The target was a putative pterin-4-alpha-carbinolamine dehydratase: MKDLTKIKCVPCEGGMPPMEISEVKKLLEQTPGWSADANLKIEKVFEFKNFRQAFSFLTQVALLAESEGHHPDFSLFSWNKVKITLSTHAIGGLSQNDFILAAKINKFLEK

The starting design was a 64-residue minibinder: YPMLSKARLKEFKPQMKEAFKDVYKIVRERDLSKNQKRFLARMFRKARRGLKAGKFYFEIKGDN

Folding the sequences together gives this model.
């Protein structure tokens, strides 16, 4: 199984089916802490010591998303918490891109 | 999402200023794309609006 953090996102063609649930479960093993809603989306909540750290993290996520051409939903709430949700609307569910970003986002926490 | 008290908001305003300065430095020092700059500007606007309303909440939806 390829290291997701070394894969670049590729645009999804319309009409492709979303990922099967069995494949979702396999890829979740490379994205610890992320939870899936069937094959529709994956989501994780991150908590930081303060607003500055939360906003800095979110800034890194924003720059990554633009460079990869694949954009999560994200929100900052309760001053120091960030929620990130990934899905691929063009196919109505999860694609490999969602897991590529989830893995790269996790890597920001490891320094 | 719960509203911040005035005392708590006063505590967090300096942190918000420092966070915005950190991002401004990134924009000046890195060769960011036009789209990256636009996205950061949108994020700043939403963050300031949430703080001004006394709510520490903002959201940006993806478009995949």
């Amino acid at each position: 199984m390829k290291d997701l953090t070394k894969i670049k996102c590729v645009p999804c063609e319309g009409g492709m089916p979303p990922m099967e649930i069995s494949e979702v479960k396999k890829l979740l093993e490379q994205t610890p802490g992320w939870s899936a809603d069937a094959n529709l989306k994956i989501e994780k909540v991150f908590e930081f010591k303060n607003f500055r750290q939360a906003f800095s993290f979110l800034t890194q996520v924003a720059l990554l998303a633009e460079s990869e051409g694949h954009h999560p939903d994200f929100s900052l709430f309760s001053w120091n918490k960030v929620k990130i949700t990934l899905s691929t609307h063009a196919i109505g569910g999860l694609s490999q891109n969602d897991f590529i970003l989830a893995a790269k986002i996790n890597k920001f926490l490891e320094k | 999402y719960p509203m911040l008290s005035k005392a708590r908001l006063k505590e967090f305003k300096p942190q918000m200023k420092e966070a915005f300065k950190d991002v401004y430095k990134i924009v000046r020092e890195r060769d960011l794309s036009k789209n990256q700059k636009r996205f950061l500007a949108r994020m700043f606007r939403k963050a300031r609006r949430g703080l001004k309303a006394g709510k520490f909440y903002f959201e940006i939806k993806g478009d995949n």

The site on the target combined a largely hydrophobic helical face (Phe51, Phe55, Leu58, Ala62 and Leu63, with Arg52 and Glu66 alongside), a strand from Asp73 to Phe77, and loops carrying His70, His71 and Trp79. The binder covered it with two helices and paired a short strand with the target's. All the structures here, like every gain, loss and tie, were computed rather than measured. Each mutant was compared with its parent, the best design up to that point.

The first mutation was Phe58 to Gln, in the binder's strand, where the ring lay against target Phe55, Leu58 and Leu76. The calculation disfavored it. Gln kept the backbone hydrogen bond to target Leu76 but none of the packing, suggesting that strand pairing could not make up for a polar side chain in this greasy patch.

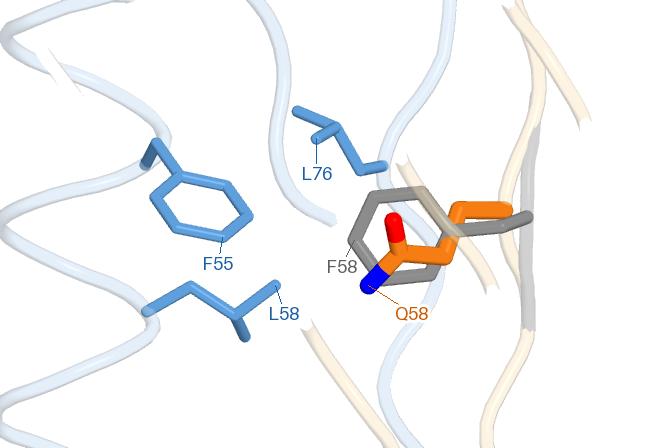
Phe58 to Gln beside target Phe55, Leu58 and Leu76, with the old side chain gray, the new one orange and target residues blue. Here and below, any dashes link polar atoms that lie close in one sampled model; the text counts only contacts that most of the models share.

Tyr1 to Lys came with Ile60 to Val. The terminal Tyr touched target Phe77, while the strand Ile packed and paired backbones with target Phe74. Predicted binding was about the same, and the parent stayed. Lys found no steady partner and Val did what Ile had done, so the Tyr contact looked dispensable.

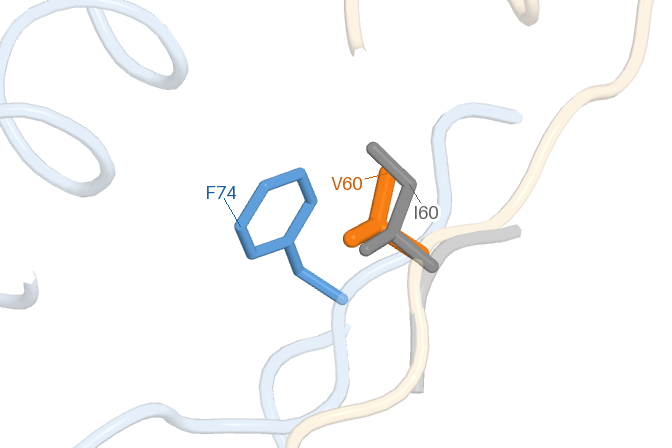
Ile60 to Val next to target Phe74.

The next mutant combined Met16 to His, in the first helix, with Phe56 to Ile, in the loop before the strand. Both old residues touched target Phe51, and the Phe also met target Trp79 and the backbone of Ser78. This was expected to be a weaker binder. His reached both target rings, but Ile kept only Trp79. Either the more polar His or the reduced reach of Ile could have been responsible.

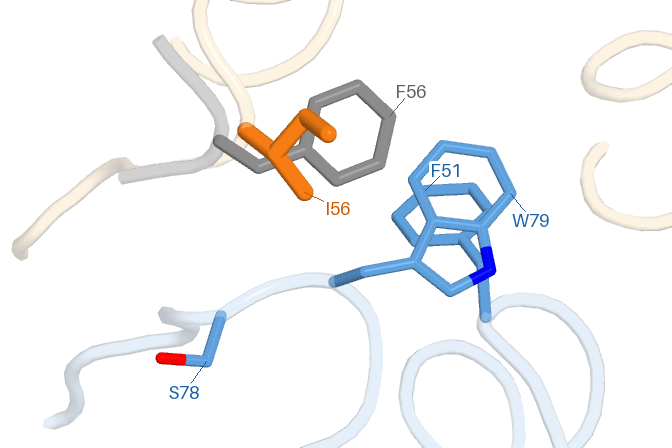
Phe56 to Ile with target Phe51, Ser78 and Trp79.

Gln15 to Ile and Ala19 to Phe both fell in the first helix. Gln hydrogen-bonded to the backbone of target Phe51 and touched Trp79, and Ala sat against target Phe51, Arg52 and Phe55. The pair was strongly disfavored by the calculation. The mutant could not be placed reliably on the target, leaving no contacts to read. Plausibly a ring did not fit where a methyl had been, though Ile also could not supply Gln's hydrogen bond.

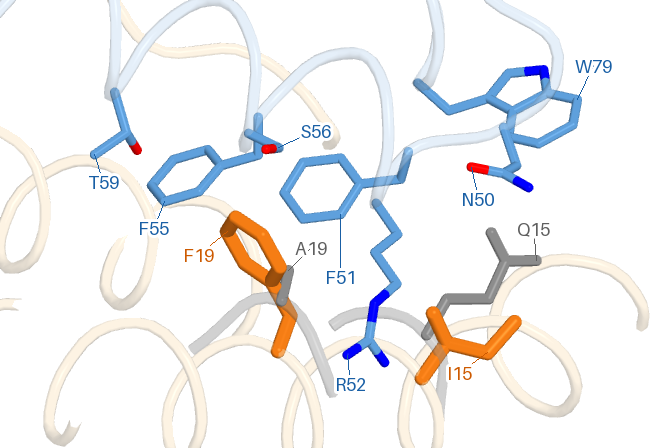
Ala19 to Phe and Gln15 to Ile near target Phe51, Arg52, Phe55 and Trp79.

In the second helix, Phe39 to Leu replaced a ring that contacted target Ala62, Glu66 and Phe74. The mutant was expected to be a stronger binder and became the parent. Leu packed only against target Ala62, while binder Gln15 picked up target Asn50. The smaller side chain may have let the helices settle more comfortably.

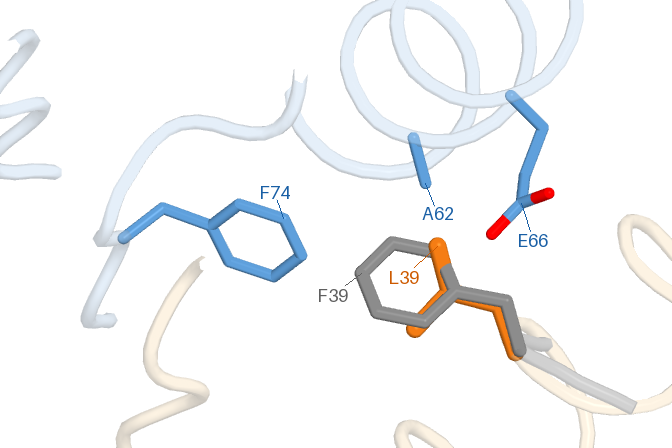
Phe39 to Leu with target Ala62, Glu66 and Phe74.

On that background, Met43 to Val was paired with Tyr57 to Ile. Met reached from the second helix to target Phe55, Leu58 and Phe74, and the loop Tyr lay on target Ser75 and Phe77. The calculation disfavored this mutant. Val kept Met's partners, whereas Ile lost target Ser75 and binder Gln15 lost target Asn50. Shorter, branched side chains perhaps filled these spaces less well.

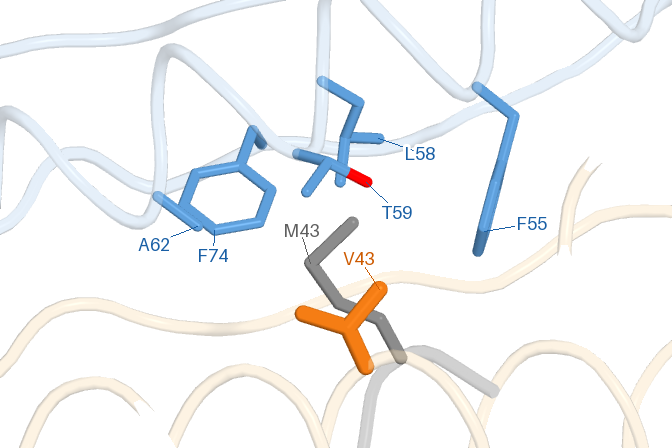
Met43 to Val among target Phe55, Leu58, Thr59, Ala62 and Phe74.

Ile26 to Thr and Asn64 to Val came next. The Ile, in the first helix, only grazed the target, while the terminal Asn hydrogen-bonded to target His70 and the backbones of His71, Ser87, His89 and Ala90. A weaker binder was expected. Val held no steady contact and Thr remained peripheral, so the lost polar network was a possible cause, although it was not isolated.

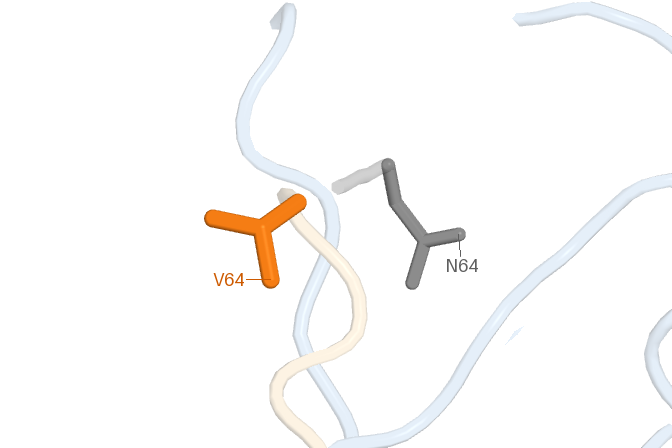
Asn64 to Val, with the old binder laid onto the new pose and no target residue near enough to draw.

Met43 to Phe was tried with Glu59 to Asn. Met occupied the patch formed by target Phe55, Leu58 and Phe74, and the strand Glu rested on target Ser75. The calculation disfavored the pair heavily. Phe added target Ala62 and Asn hydrogen-bonded to target Ser75, but binder Lys61 lost its salt bridge to target Asp73. The contacts hardly explained so large a drop; a rigid ring may have crowded the interface.

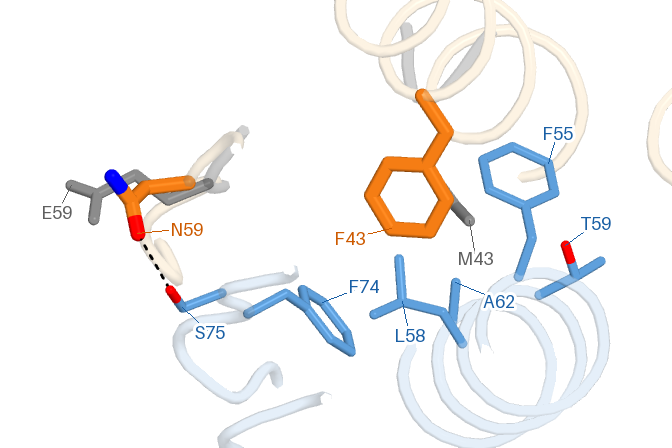
Met43 to Phe and Glu59 to Asn with target Phe55, Leu58, Ala62, Phe74 and Ser75.

Phe44 to Met and Phe56 to Met replaced a second-helix ring on target Phe55 and a loop ring on target Phe51, Leu76 and Trp79. This mutant was favored by the calculation, and both mutations were carried forward. The methionines kept those partners, and binder Met56 made a backbone hydrogen bond with target Ser78 that the parent lacked. Long, flexible hydrophobes may have fitted the target's rings more easily at one or both positions.

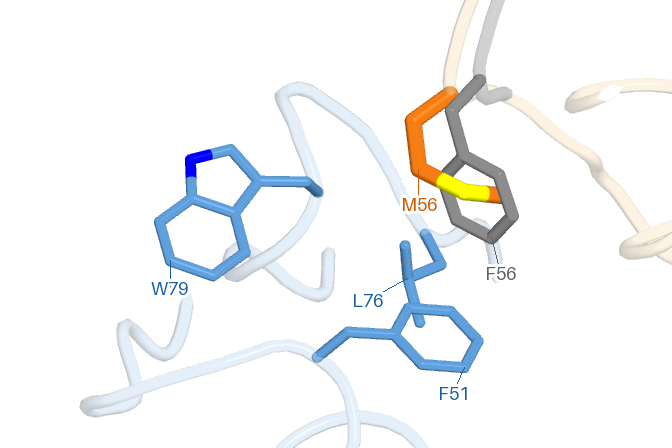
Phe56 to Met against target Phe51, Leu76 and Trp79.

Phe20 to Tyr was combined with Ile60 to Val. The first-helix Phe touched target Phe55, and the Ile touched target Phe74. The result was expected to be a weaker binder. Val again preserved its contacts, but Tyr had no lasting ones, and new polar bonds elsewhere to target Arg52 did not compensate. Since the Val had been tolerated earlier, a hydroxyl in hydrophobic surroundings was the likelier problem.

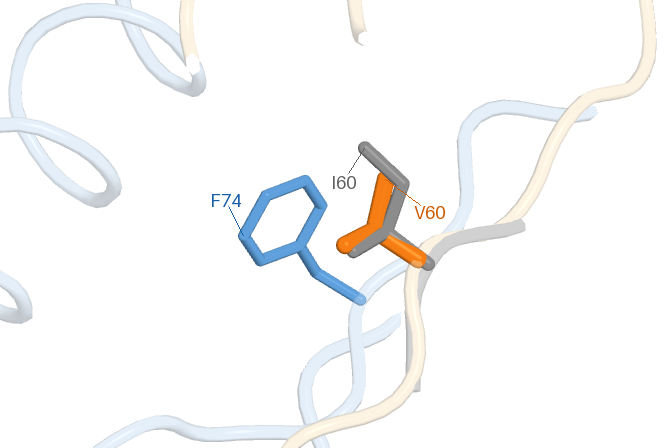
Ile60 to Val beside target Phe74.

Phe12 to Val and Glu18 to Leu changed the first helix, where Phe met target Phe51 and Trp79 and Glu lay along target Arg52. The calculation favored the pair, making it the new parent. Both positions kept their partners, and binder Met43 gained target Ala62. Leu may have suited the aliphatic stem of the arginine, or Val may have eased crowding.

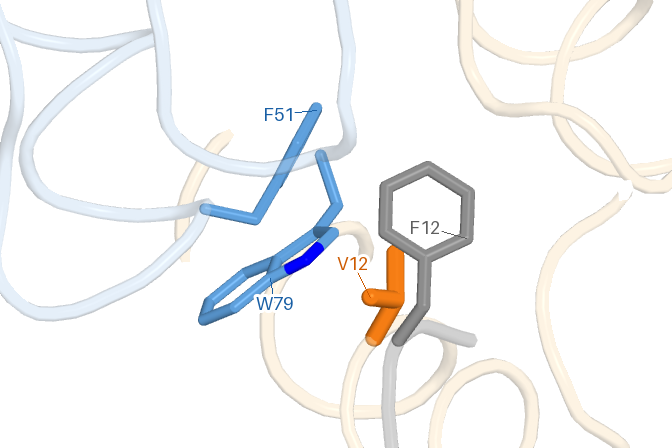
Phe12 to Val with target Phe51 and Trp79.

Leu4 to Pro and Met44 to Ile altered a loop contact with target Trp79 and a helix contact with target Phe55. Binding was expected to weaken. Pro scarcely reached the tryptophan, and although Ile held its contact, binder Met56 lost target Phe51 and Leu76. A stiffer loop or a β-branched helix residue might have shifted the neighboring packing.

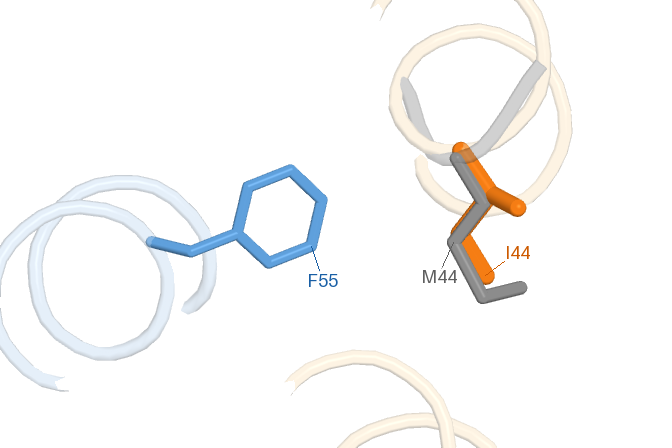
Met44 to Ile next to target Phe55.

Glu59 to Tyr, on its own, changed the strand residue resting on target Ser75. The calculation was essentially indifferent, so the parent was kept. Tyr added packing and a hydrogen bond to target Asp73, but binder Lys61 stopped packing there, which looked like an even trade.

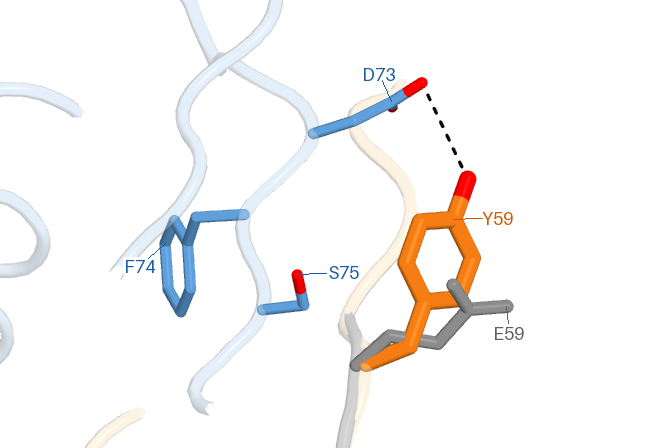
Glu59 to Tyr with target Asp73, Phe74 and Ser75.

Asn64 to Gln lengthened the residue bonded into the target loops around His70 and His89. It was neither favored nor disfavored, and was not retained. Gln merely brushed those loops, so the hydrogen bonds seemed worth less than they looked. Their loss alone therefore probably did not explain the earlier Val mutant, where the hydrophobic side chain or the accompanying Ile26 to Thr may have mattered.

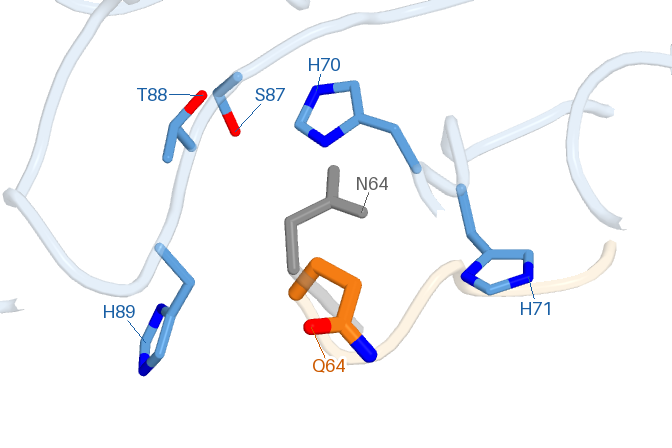
Asn64 to Gln near target His70, His71, Ser87, Thr88 and His89.

Leu18 to Phe came with Asp63 to Glu. The Leu lay on target Arg52, and the loop Asp just skimmed target His71. Expected binding hardly moved, leaving the parent in place. Phe covered the same arginine and Glu stayed marginal, consistent with tolerant positions at the rim.

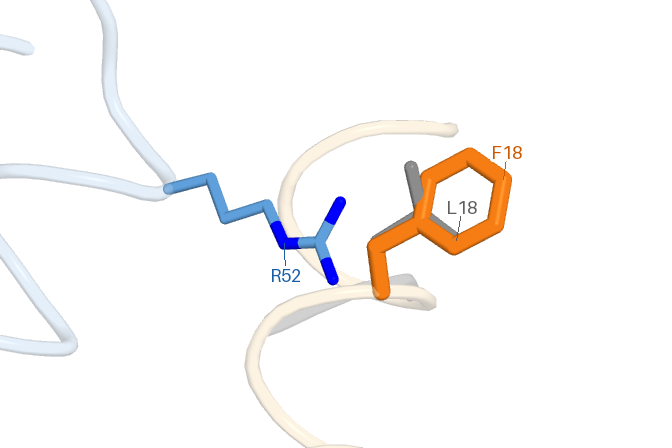
Leu18 to Phe beside target Arg52.

Asp22 to Pro was paired with Glu59 to Asp. The first-helix Asp formed a salt bridge with target Arg52, and the Glu touched target Ser75. This was expected to be a much weaker binder. The strand contact survived, but the salt bridge vanished, binder Val23 lost target Phe55, and binder Leu32 and Gln36 lost packing and a hydrogen bond, respectively, to target Leu63. Proline probably distorted the helix as well as removing the charge.

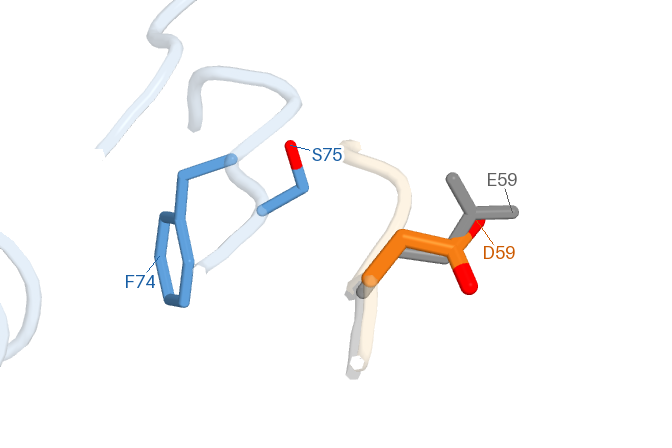
Glu59 to Asp with target Phe74 and Ser75.

The best design carried Phe12 to Val, Glu18 to Leu, Phe39 to Leu, Phe44 to Met and Phe56 to Met. It was expected to be a far stronger binder than the start, and its interface was predicted with confidence.

Its sequence was: YPMLSKARLKEVKPQMKLAFKDVYKIVRERDLSKNQKRLLARMMRKARRGLKAGKMYFEIKGDN

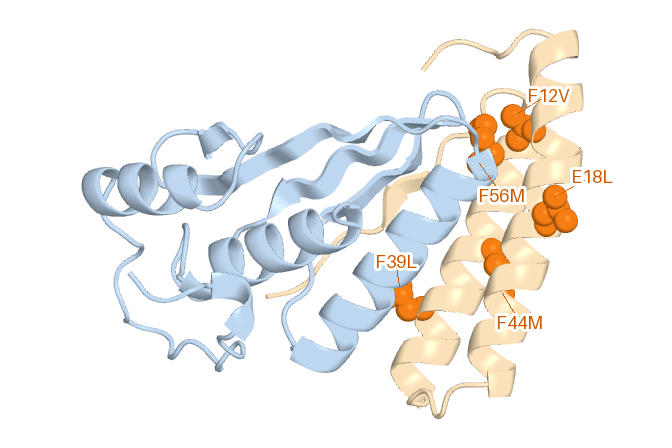
The whole final complex, with the target pale blue, the binder pale orange and side chains that differ from the start as orange spheres.

Overall, the predictions favored well-fitted hydrophobic cover for target Phe51, Phe55, Leu58, Phe74 and Trp79. On the binder, the clearest preferences were Phe over Gln at 58 and Leu over Phe at 39. Paired mutations pointed, less certainly, to a small residue at 19, Phe at 20, flexible Met at 43, 44 and 56, Val at 12 and a hydrophobe at 18. Around that core, the favored design kept backbone pairing through binder residues 58, 60 and 62, the hydrogen bond from binder Gln15, and salt bridges from binder Asp22 and Lys61 to target Arg52 and Asp73. The things to avoid, by these predictions, were polar groups in the hydrophobic patch, rings at binder 19 or 43, β-branched replacements for the methionines, and proline within the first helix.